Editing a nanobody against the glutaredoxin domain of human thioredoxin reductase 3

Target sequence: RRHLVGLIERSRVVIFSKSYCPHSTRVKELFSSLGVECNVLELDQVDDGARVQEVLSEITNQKTVPNIFVNKVHVGGCDQTFQAYQSGLLQKLLQEDLAYD

Starting nanobody (VHH) sequence: EVQLVESGGGLVQPGGSLTLSCAASGFISSRSSMAWYRQAPGKKRELVAGIVSGRITAYMDSVKGRFTISRDNAKNSVYLQMNSLRAEDTAVYYCATTLRELSISVFFNGENNLWGQGTLVTVSS

Computed backbone of the complex, before any changes:
Amino acid sequence: RRHLVGLIERSRVVIFSKSYCPHSTRVKELFSSLGVECNVLELDQVDDGARVQEVLSEITNQKTVPNIFVNKVHVGGCDQTFQAYQSGLLQKLLQEDLAYD
Amino acid sequence: EVQLVESGGGLVQPGGSLTLSCAASGFISSRSSMAWYRQAPGKKRELVAGIVSGRITAYMDSVKGRFTISRDNAKNSVYLQMNSLRAEDTAVYYCATTLRELSISVFFNGENNLWGQGTLVTVSS
């Protein structure tokens, strides 16, 4: 849990995915088209991937991949990320330093 | 229990302005997401504007430049300033929040924990 939270807090974009997931590929392509580097953790390719997904579910109430965070903010999955992009919210999140409070 | 109460709706002429207010009856974290939705007759409820952490705002395309969402954490309130109103803006407007900090996924999936009762805005000559 502590290591997972640290990754989310220090990364501009974190994508928790599985290497075979087409929705994760679509999200990766979106960030690539924006010129944004992402930290991608492929849960099917790491020893503790199932535990990471379980902890993510506890933090976010989302059990699915892709599971996307931008500058500490939980964006959601593929659909929510594209909706945030279309509304302009994703772009604003990418520009913000959220060291508030 | 925290409750959300909207106010400020009414009848206004095209080109006019209204300010909607949403007051919370209890504590809502400054890092919680809050949003305005609207539902026109015969249509699905849709996101109008969202605000995260009091600073980061998003708007649907049809209202950009005309509507402004803002939040006053000291008053536990969120506002929607609506300018240059058009007939197609006629709808019941709802305030909502998730109580979950630093999340925008709920704007789009409808998992808001709290909803207000709605306030009607009618834009007509």

The site on the glutaredoxin domain takes in a strand around Val73, His74 and Val75, a helical surface from Gln80 to Leu93, and the tail ending at Asp101. In the starting nanobody, CDR3 residues Leu102 and Ile104 form backbone-to-backbone hydrogen bonds with target His74, while Phe107 and Phe108 rest on the helical surface. CDR2 lies against target Leu89, Lys92, Leu93, Glu96 and Leu98, and CDR1 Arg31 forms a salt bridge with target Asp101.

All structures and outcomes here are computed predictions, and none is a measurement. Each round is compared with the parent sequence, the best design up to that point. Residues are numbered sequentially along each chain, without an antibody numbering scheme.

Round 1 applies I104V+N109D in CDR3 and ranks slightly better than the starting sequence. The smaller Val104 keeps the backbone bond to target His74 and the contacts with Val75 and Leu89, but gives up Val73 and Leu93. Binder Asn109 only grazes target Gln80, and Asp109 has no lasting partner. Elsewhere, binder Arg100 gains a hydrogen bond to the backbone of target Ile59. Neither edit can be credited separately, and both are carried forward.

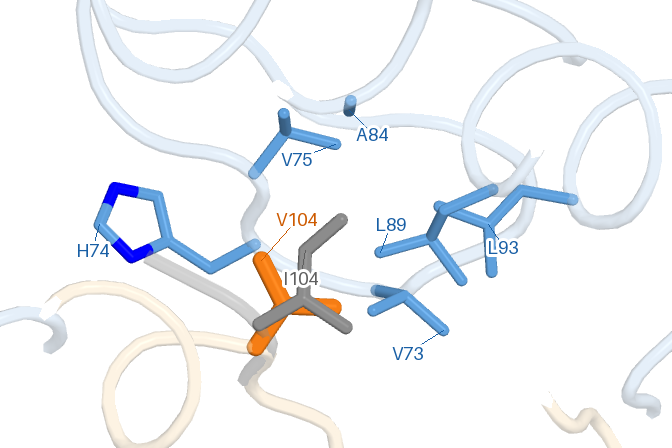
I104V near target Val73, His74, Val75, Leu89 and Leu93, with the old side chain gray, the new one orange and target residues blue. The close-ups each come from a single predicted structure, whose polar contacts are dashed; the description keeps to bonds found in a majority of the models.

Round 2 introduces S53W+I56R in CDR2 and comes out far behind in the prediction. In the parent sequence, Ser53 has no regular partner, while Ile56 sits against target Lys92, Leu93, Glu96 and Leu98. The variant cannot be placed reliably, so its contacts are unknown. A charge in this leucine-lined patch is a plausible cost, although the bulk of tryptophan could also contribute. Both edits are dropped.

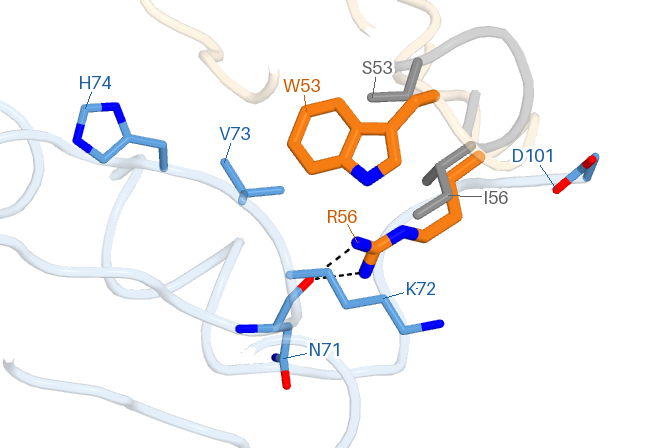
S53W+I56R, with the old binder overlaid on the new pose, near target Asn71, Lys72, Val73, His74 and Asp101.

With A58V in CDR2, the round 3 design is more likely to bind, by the model. Binder Ala58 touches target Leu89, whereas Val58 meets Ser87. Binder Val52 and Leu102 also reach target Leu98 and Ala99, respectively. This lone edit suggests that a somewhat larger nonpolar group suits the helical surface, and it joins the parent sequence.

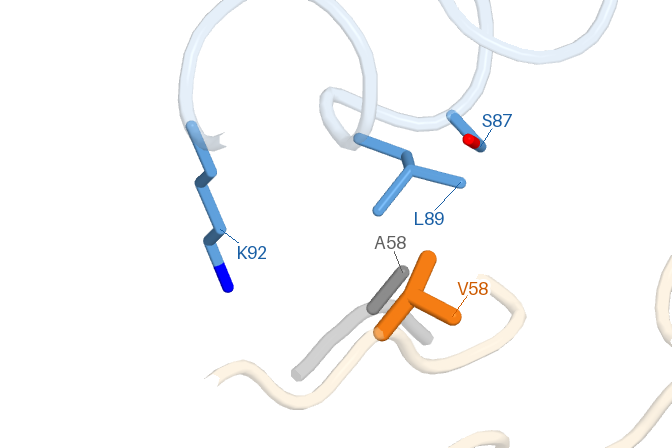
A58V beside target Ser87, Leu89 and Lys92.

Round 4 combines G54R+S105A, in CDR2 and CDR3, and slightly outperforms the parent sequence in silico. Neither position holds a consistent target contact before or after, and the tail contacts just gained by binder Val52 and Leu102 disappear. The contacts do not explain the small gain. Both edits are kept.

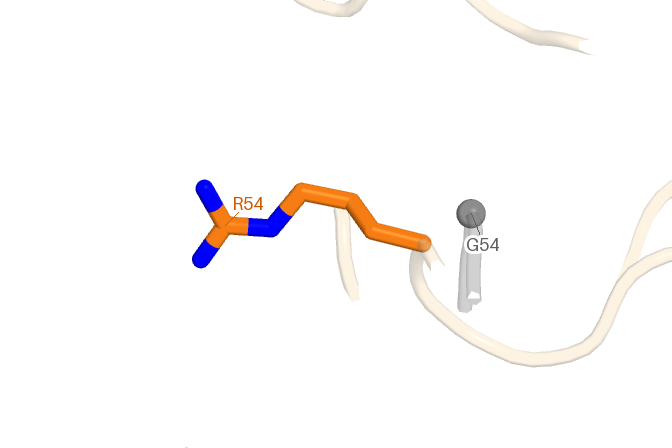
G54R, with no target residue close enough to be drawn.

In round 5, S33P+G110M, in CDR1 and CDR3, ranks worse. Old and new residues alike lack stable target partners. CDR2 gains contacts with the target tail, but binder Ile56, Arg100 and Val104 lose target Lys92, Ile59 and Val75, respectively. Adding proline and removing glycine both restrict the backbone, so either could act through loop shape. The pair is discarded.

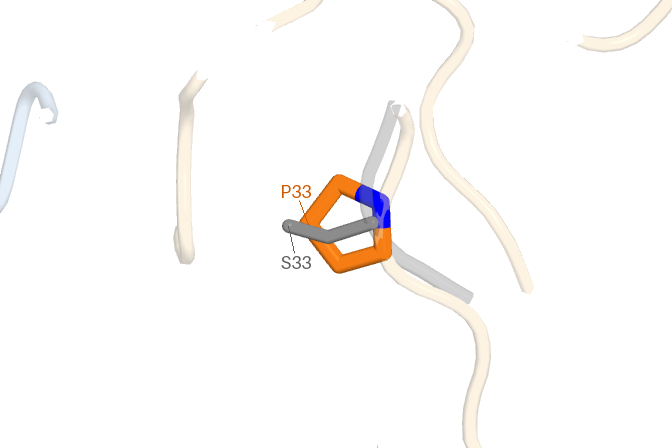
S33P, with no target residue within drawing distance.

Round 6 tests T57Y+L102N, in CDR2 and CDR3, and the design is less likely to bind, by the model. Both positions keep their backbone hydrogen bonds, to target Lys92 and His74 respectively. The polar Asn102, however, loses the contact that leucine makes with target Val73, and binder Phe107 leaves target Leu89. Reduced nonpolar packing may be responsible, although the tyrosine's share is unknown. The parent sequence stands.

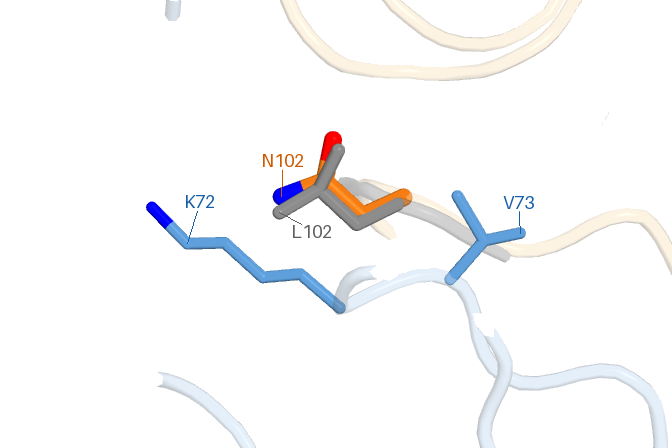
L102N beside target Lys72 and Val73.

Round 7 makes the CDR3 edit V106Y and ranks about level with the parent sequence. Binder Val106 has no persistent partner, whereas Tyr106 hydrogen-bonds to the backbone of target Thr60. Contacts with the target tail also appear, but binder Ile56, Val104 and Phe107 come away from target Lys92, Val75 and Leu89. Gains and losses seem to cancel, and the edit is not adopted in this round.

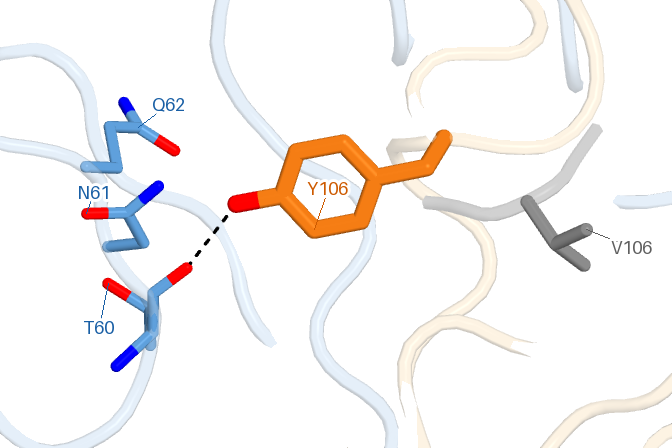
V106Y beside target Thr60, Asn61 and Gln62.

S53R+R100N, spanning CDR2 and CDR3 in round 8, underperforms in silico. Binder Arg53 bonds to the backbone of target Leu98. Binder Asn100 preserves the bond to the backbone of target Ile59 but lacks arginine's packing against Thr60. Binder Val104 also loses its backbone pairing with target His74, which may outweigh the new bond at the tail. Neither edit is retained.

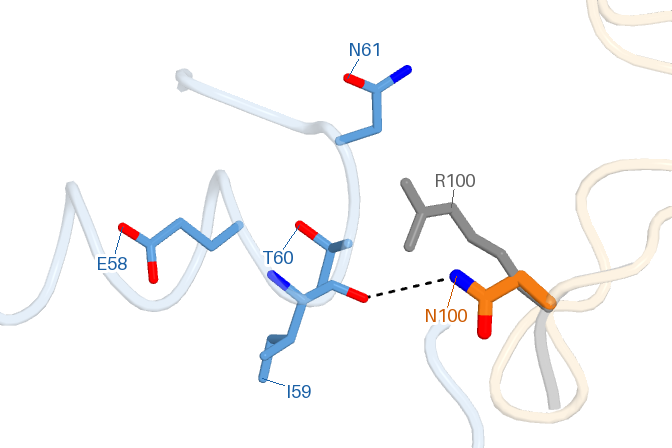
R100N near target Glu58, Ile59, Thr60 and Asn61.

Round 9 pairs S53L+V106Y and comes out ahead in the prediction. Binder Leu53 lies against target Asp101, which serine only brushes, and Tyr106 again bonds to the backbone of target Thr60. Binder Val58, Val104 and Phe108 gain target Leu89, Val73 and Ala84, while some other contacts lapse. Since V106Y alone is neutral on the same parent sequence, the difference points to Leu53, at least in the company of Tyr106. Both go forward.

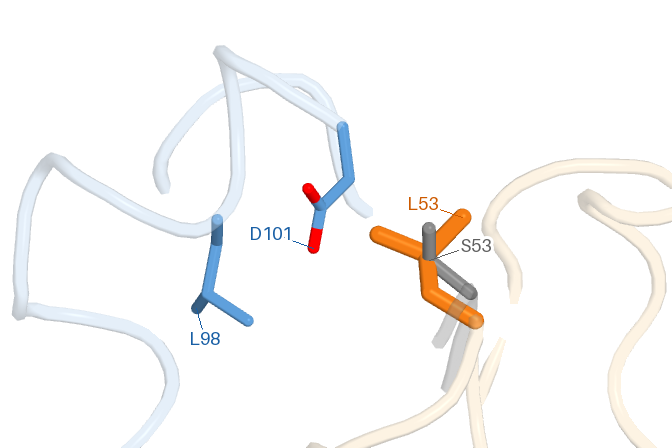
S53L near target Leu98 and Asp101.

In round 10, the CDR3 edits R100L+F107L rank better. Binder Leu100 gives up the hydrogen bond to target Ile59 and only skims Ile59, Thr60 and Asn61, while Leu107 touches target Leu89 more lightly than phenylalanine does. The gains lie elsewhere: binder Leu53 meets target Leu98, Ile56 regains target Lys92, and Ser103 bonds to target His74. The smaller side chains may let the loops settle differently. Both edits enter the parent sequence.

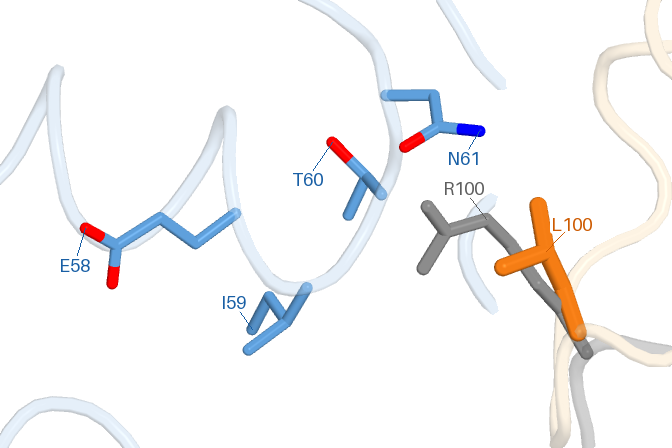
R100L near target Glu58, Ile59, Thr60 and Asn61.

Round 11 tries L53K+F108H, in CDR2 and CDR3, and leaves the ranking essentially unchanged. Binder Lys53 trades target Val73 and Leu98 for Tyr100. Binder His108 stays on target Gln83 and Ser87 and adds a hydrogen bond to Ser87, but loses Ala84 and Leu89. New polar interactions, including a salt bridge from binder Arg55 to target Glu96, may offset the lost packing. The parent sequence is unchanged.

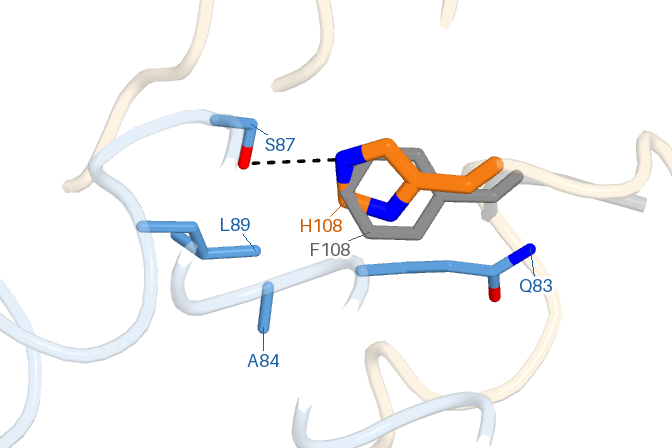
F108H beside target Gln83, Ala84, Ser87 and Leu89.

With S32N+G110I, in CDR1 and CDR3, round 12 comes out behind in the prediction. Neither position engages the target consistently in either design, yet binder Leu53, Ala105 and Tyr106 lose their packing against target Leu98, His74 and Asn61 as other contacts form. The effect appears indirect. As in round 5, binder Gly110 is replaced, which casts suspicion on that edit without isolating it. The pair is set aside.

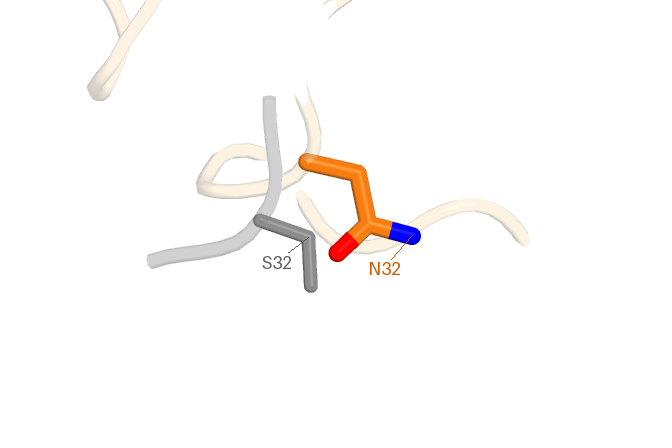
S32N, with no target residue near enough to show.

Round 13 restores two starting residues through L53S+A105S and ranks slightly worse. Binder Ser53 exchanges nonpolar contacts with target Val73 and Leu98 for a bond to the Leu98 backbone and a contact with Tyr100. Binder Ser105 gains a hydrogen bond to target His74, but binder Ser103 loses its own. The added hydroxyls thus seem to replace existing interactions more than add to them. Leu53 and Ala105 stay.

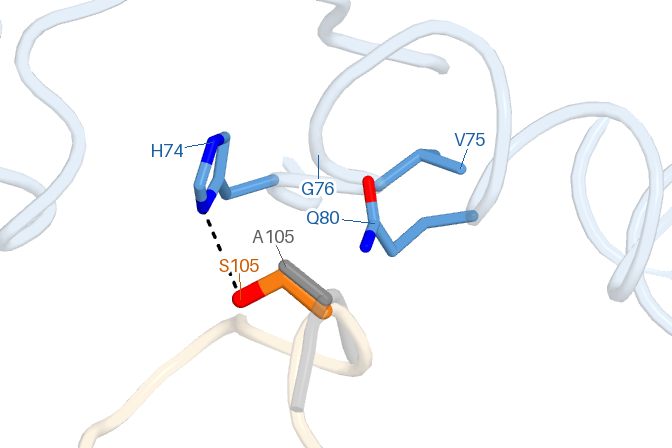
A105S near target His74, Val75, Gly76 and Gln80.

Round 14 places G110I+N113L in CDR3, and the design is far less likely to bind, by the model. Neither position has a settled target contact before or after. Binder Ala105, Tyr106 and Phe108 nonetheless lose packing against target His74, Asn61 and Ser87, despite gains elsewhere. Glycine may allow a loop shape that larger residues disfavor, although N113L could account for the size of the drop. Both edits are rejected.

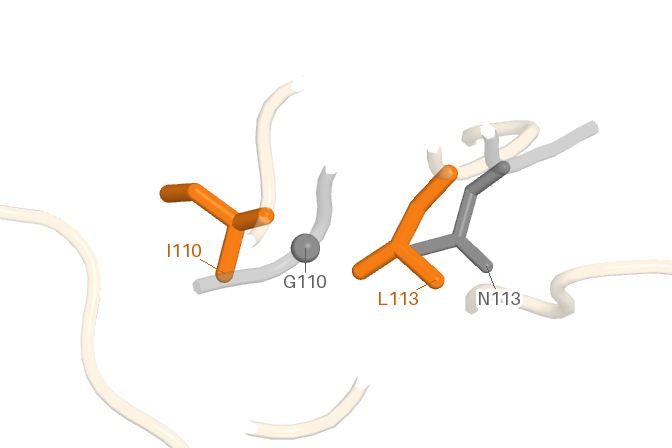
G110I+N113L, with no target residue close enough to be drawn.

In round 15, L102I+F108L in CDR3 underperforms by a wide margin in silico. Binder Ile102 keeps both the contact with target Val73 and the backbone bond to His74. Binder Leu108 reaches only target Gln83, whereas phenylalanine also covers Ala84, Ser87 and Leu89. Loss of the flat ring is the more visible explanation, but branching close to the backbone at position 102 could also matter. Neither edit is kept.

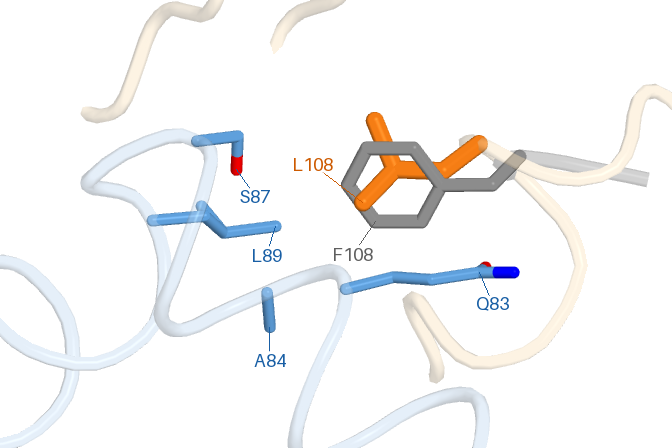
F108L beside target Gln83, Ala84, Ser87 and Leu89.

Round 16 joins S32N+S33P in CDR1 and outperforms the parent sequence in silico. Neither position has a regular target partner, but binder Leu53 gains target Tyr100, and binder Thr57 and Asn112 form hydrogen bonds to target Lys92 and Asn61. CDR1 may be helping to position the neighboring loops. Each edit fares worse when paired with a replacement of Gly110, which strengthens the inference that losing the glycine explains those results. Both edits are kept.

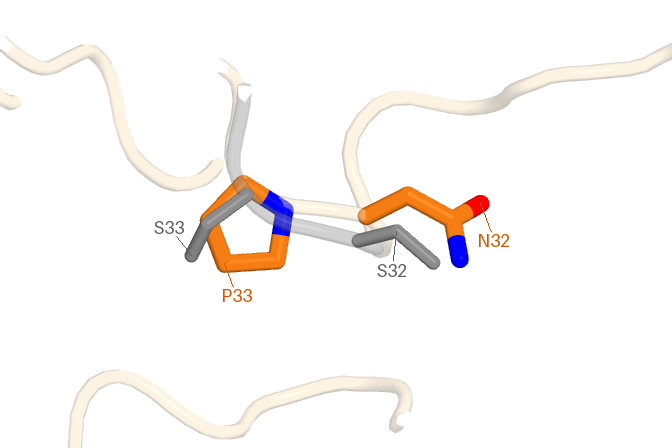
S32N+S33P, with no target residue within drawing distance.

The round 16 design is the best overall, ranking far better than the start, and its interface is predicted with confidence. It carries S32N+S33P+S53L+G54R+A58V+R100L+I104V+S105A+V106Y+F107L+N109D.

Final nanobody sequence: EVQLVESGGGLVQPGGSLTLSCAASGFISSRNPMAWYRQAPGKKRELVAGIVLRRITVYMDSVKGRFTISRDNAKNSVYLQMNSLRAEDTAVYYCATTLLELSVAYLFDGENNLWGQGTLVTVSS

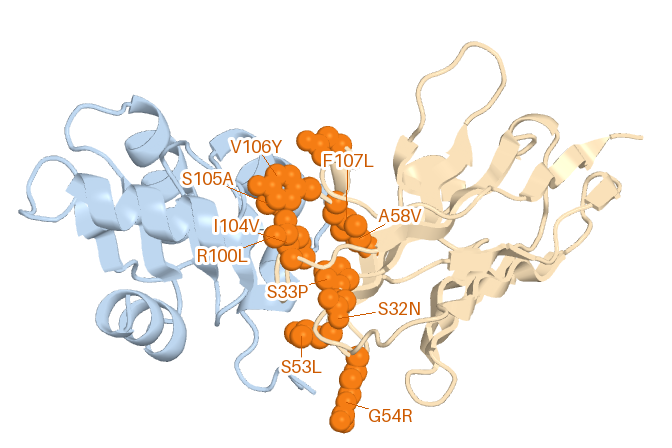
The whole final complex, with the target pale blue, the binder pale orange and side chains that differ from the start as orange spheres.

The predictions favor a binder whose CDR3 pairs with the target strand, using the backbones of positions 102, 104 and 105 to bond with target His74, assisted by binder Ser103. Nonpolar Leu102, Val104 and Ala105 suit this stretch, with the valine covering target Val73 and Leu89. On one side, binder Tyr106 bonds to the target backbone from Thr60 to Gln62. On the other, a flat ring at binder position 108 covers the helical surface, with phenylalanine retained and histidine apparently tolerated.

In CDR2, the favored design sets nonpolar Leu53, Ile56 and Val58 against the target patch of Leu89, Leu93 and Leu98. Polar residues border it, with binder Thr57 bonding to target Lys92 and binder Arg54 forming a salt bridge with target Asp101. Away from the target, the predictions favor Asn32 with Pro33, and glycine at 110. They argue against replacing that glycine with a bulky residue, and against arginine at 56, asparagine at 102 or leucine at 108, although each of these cautions is inferred from paired edits.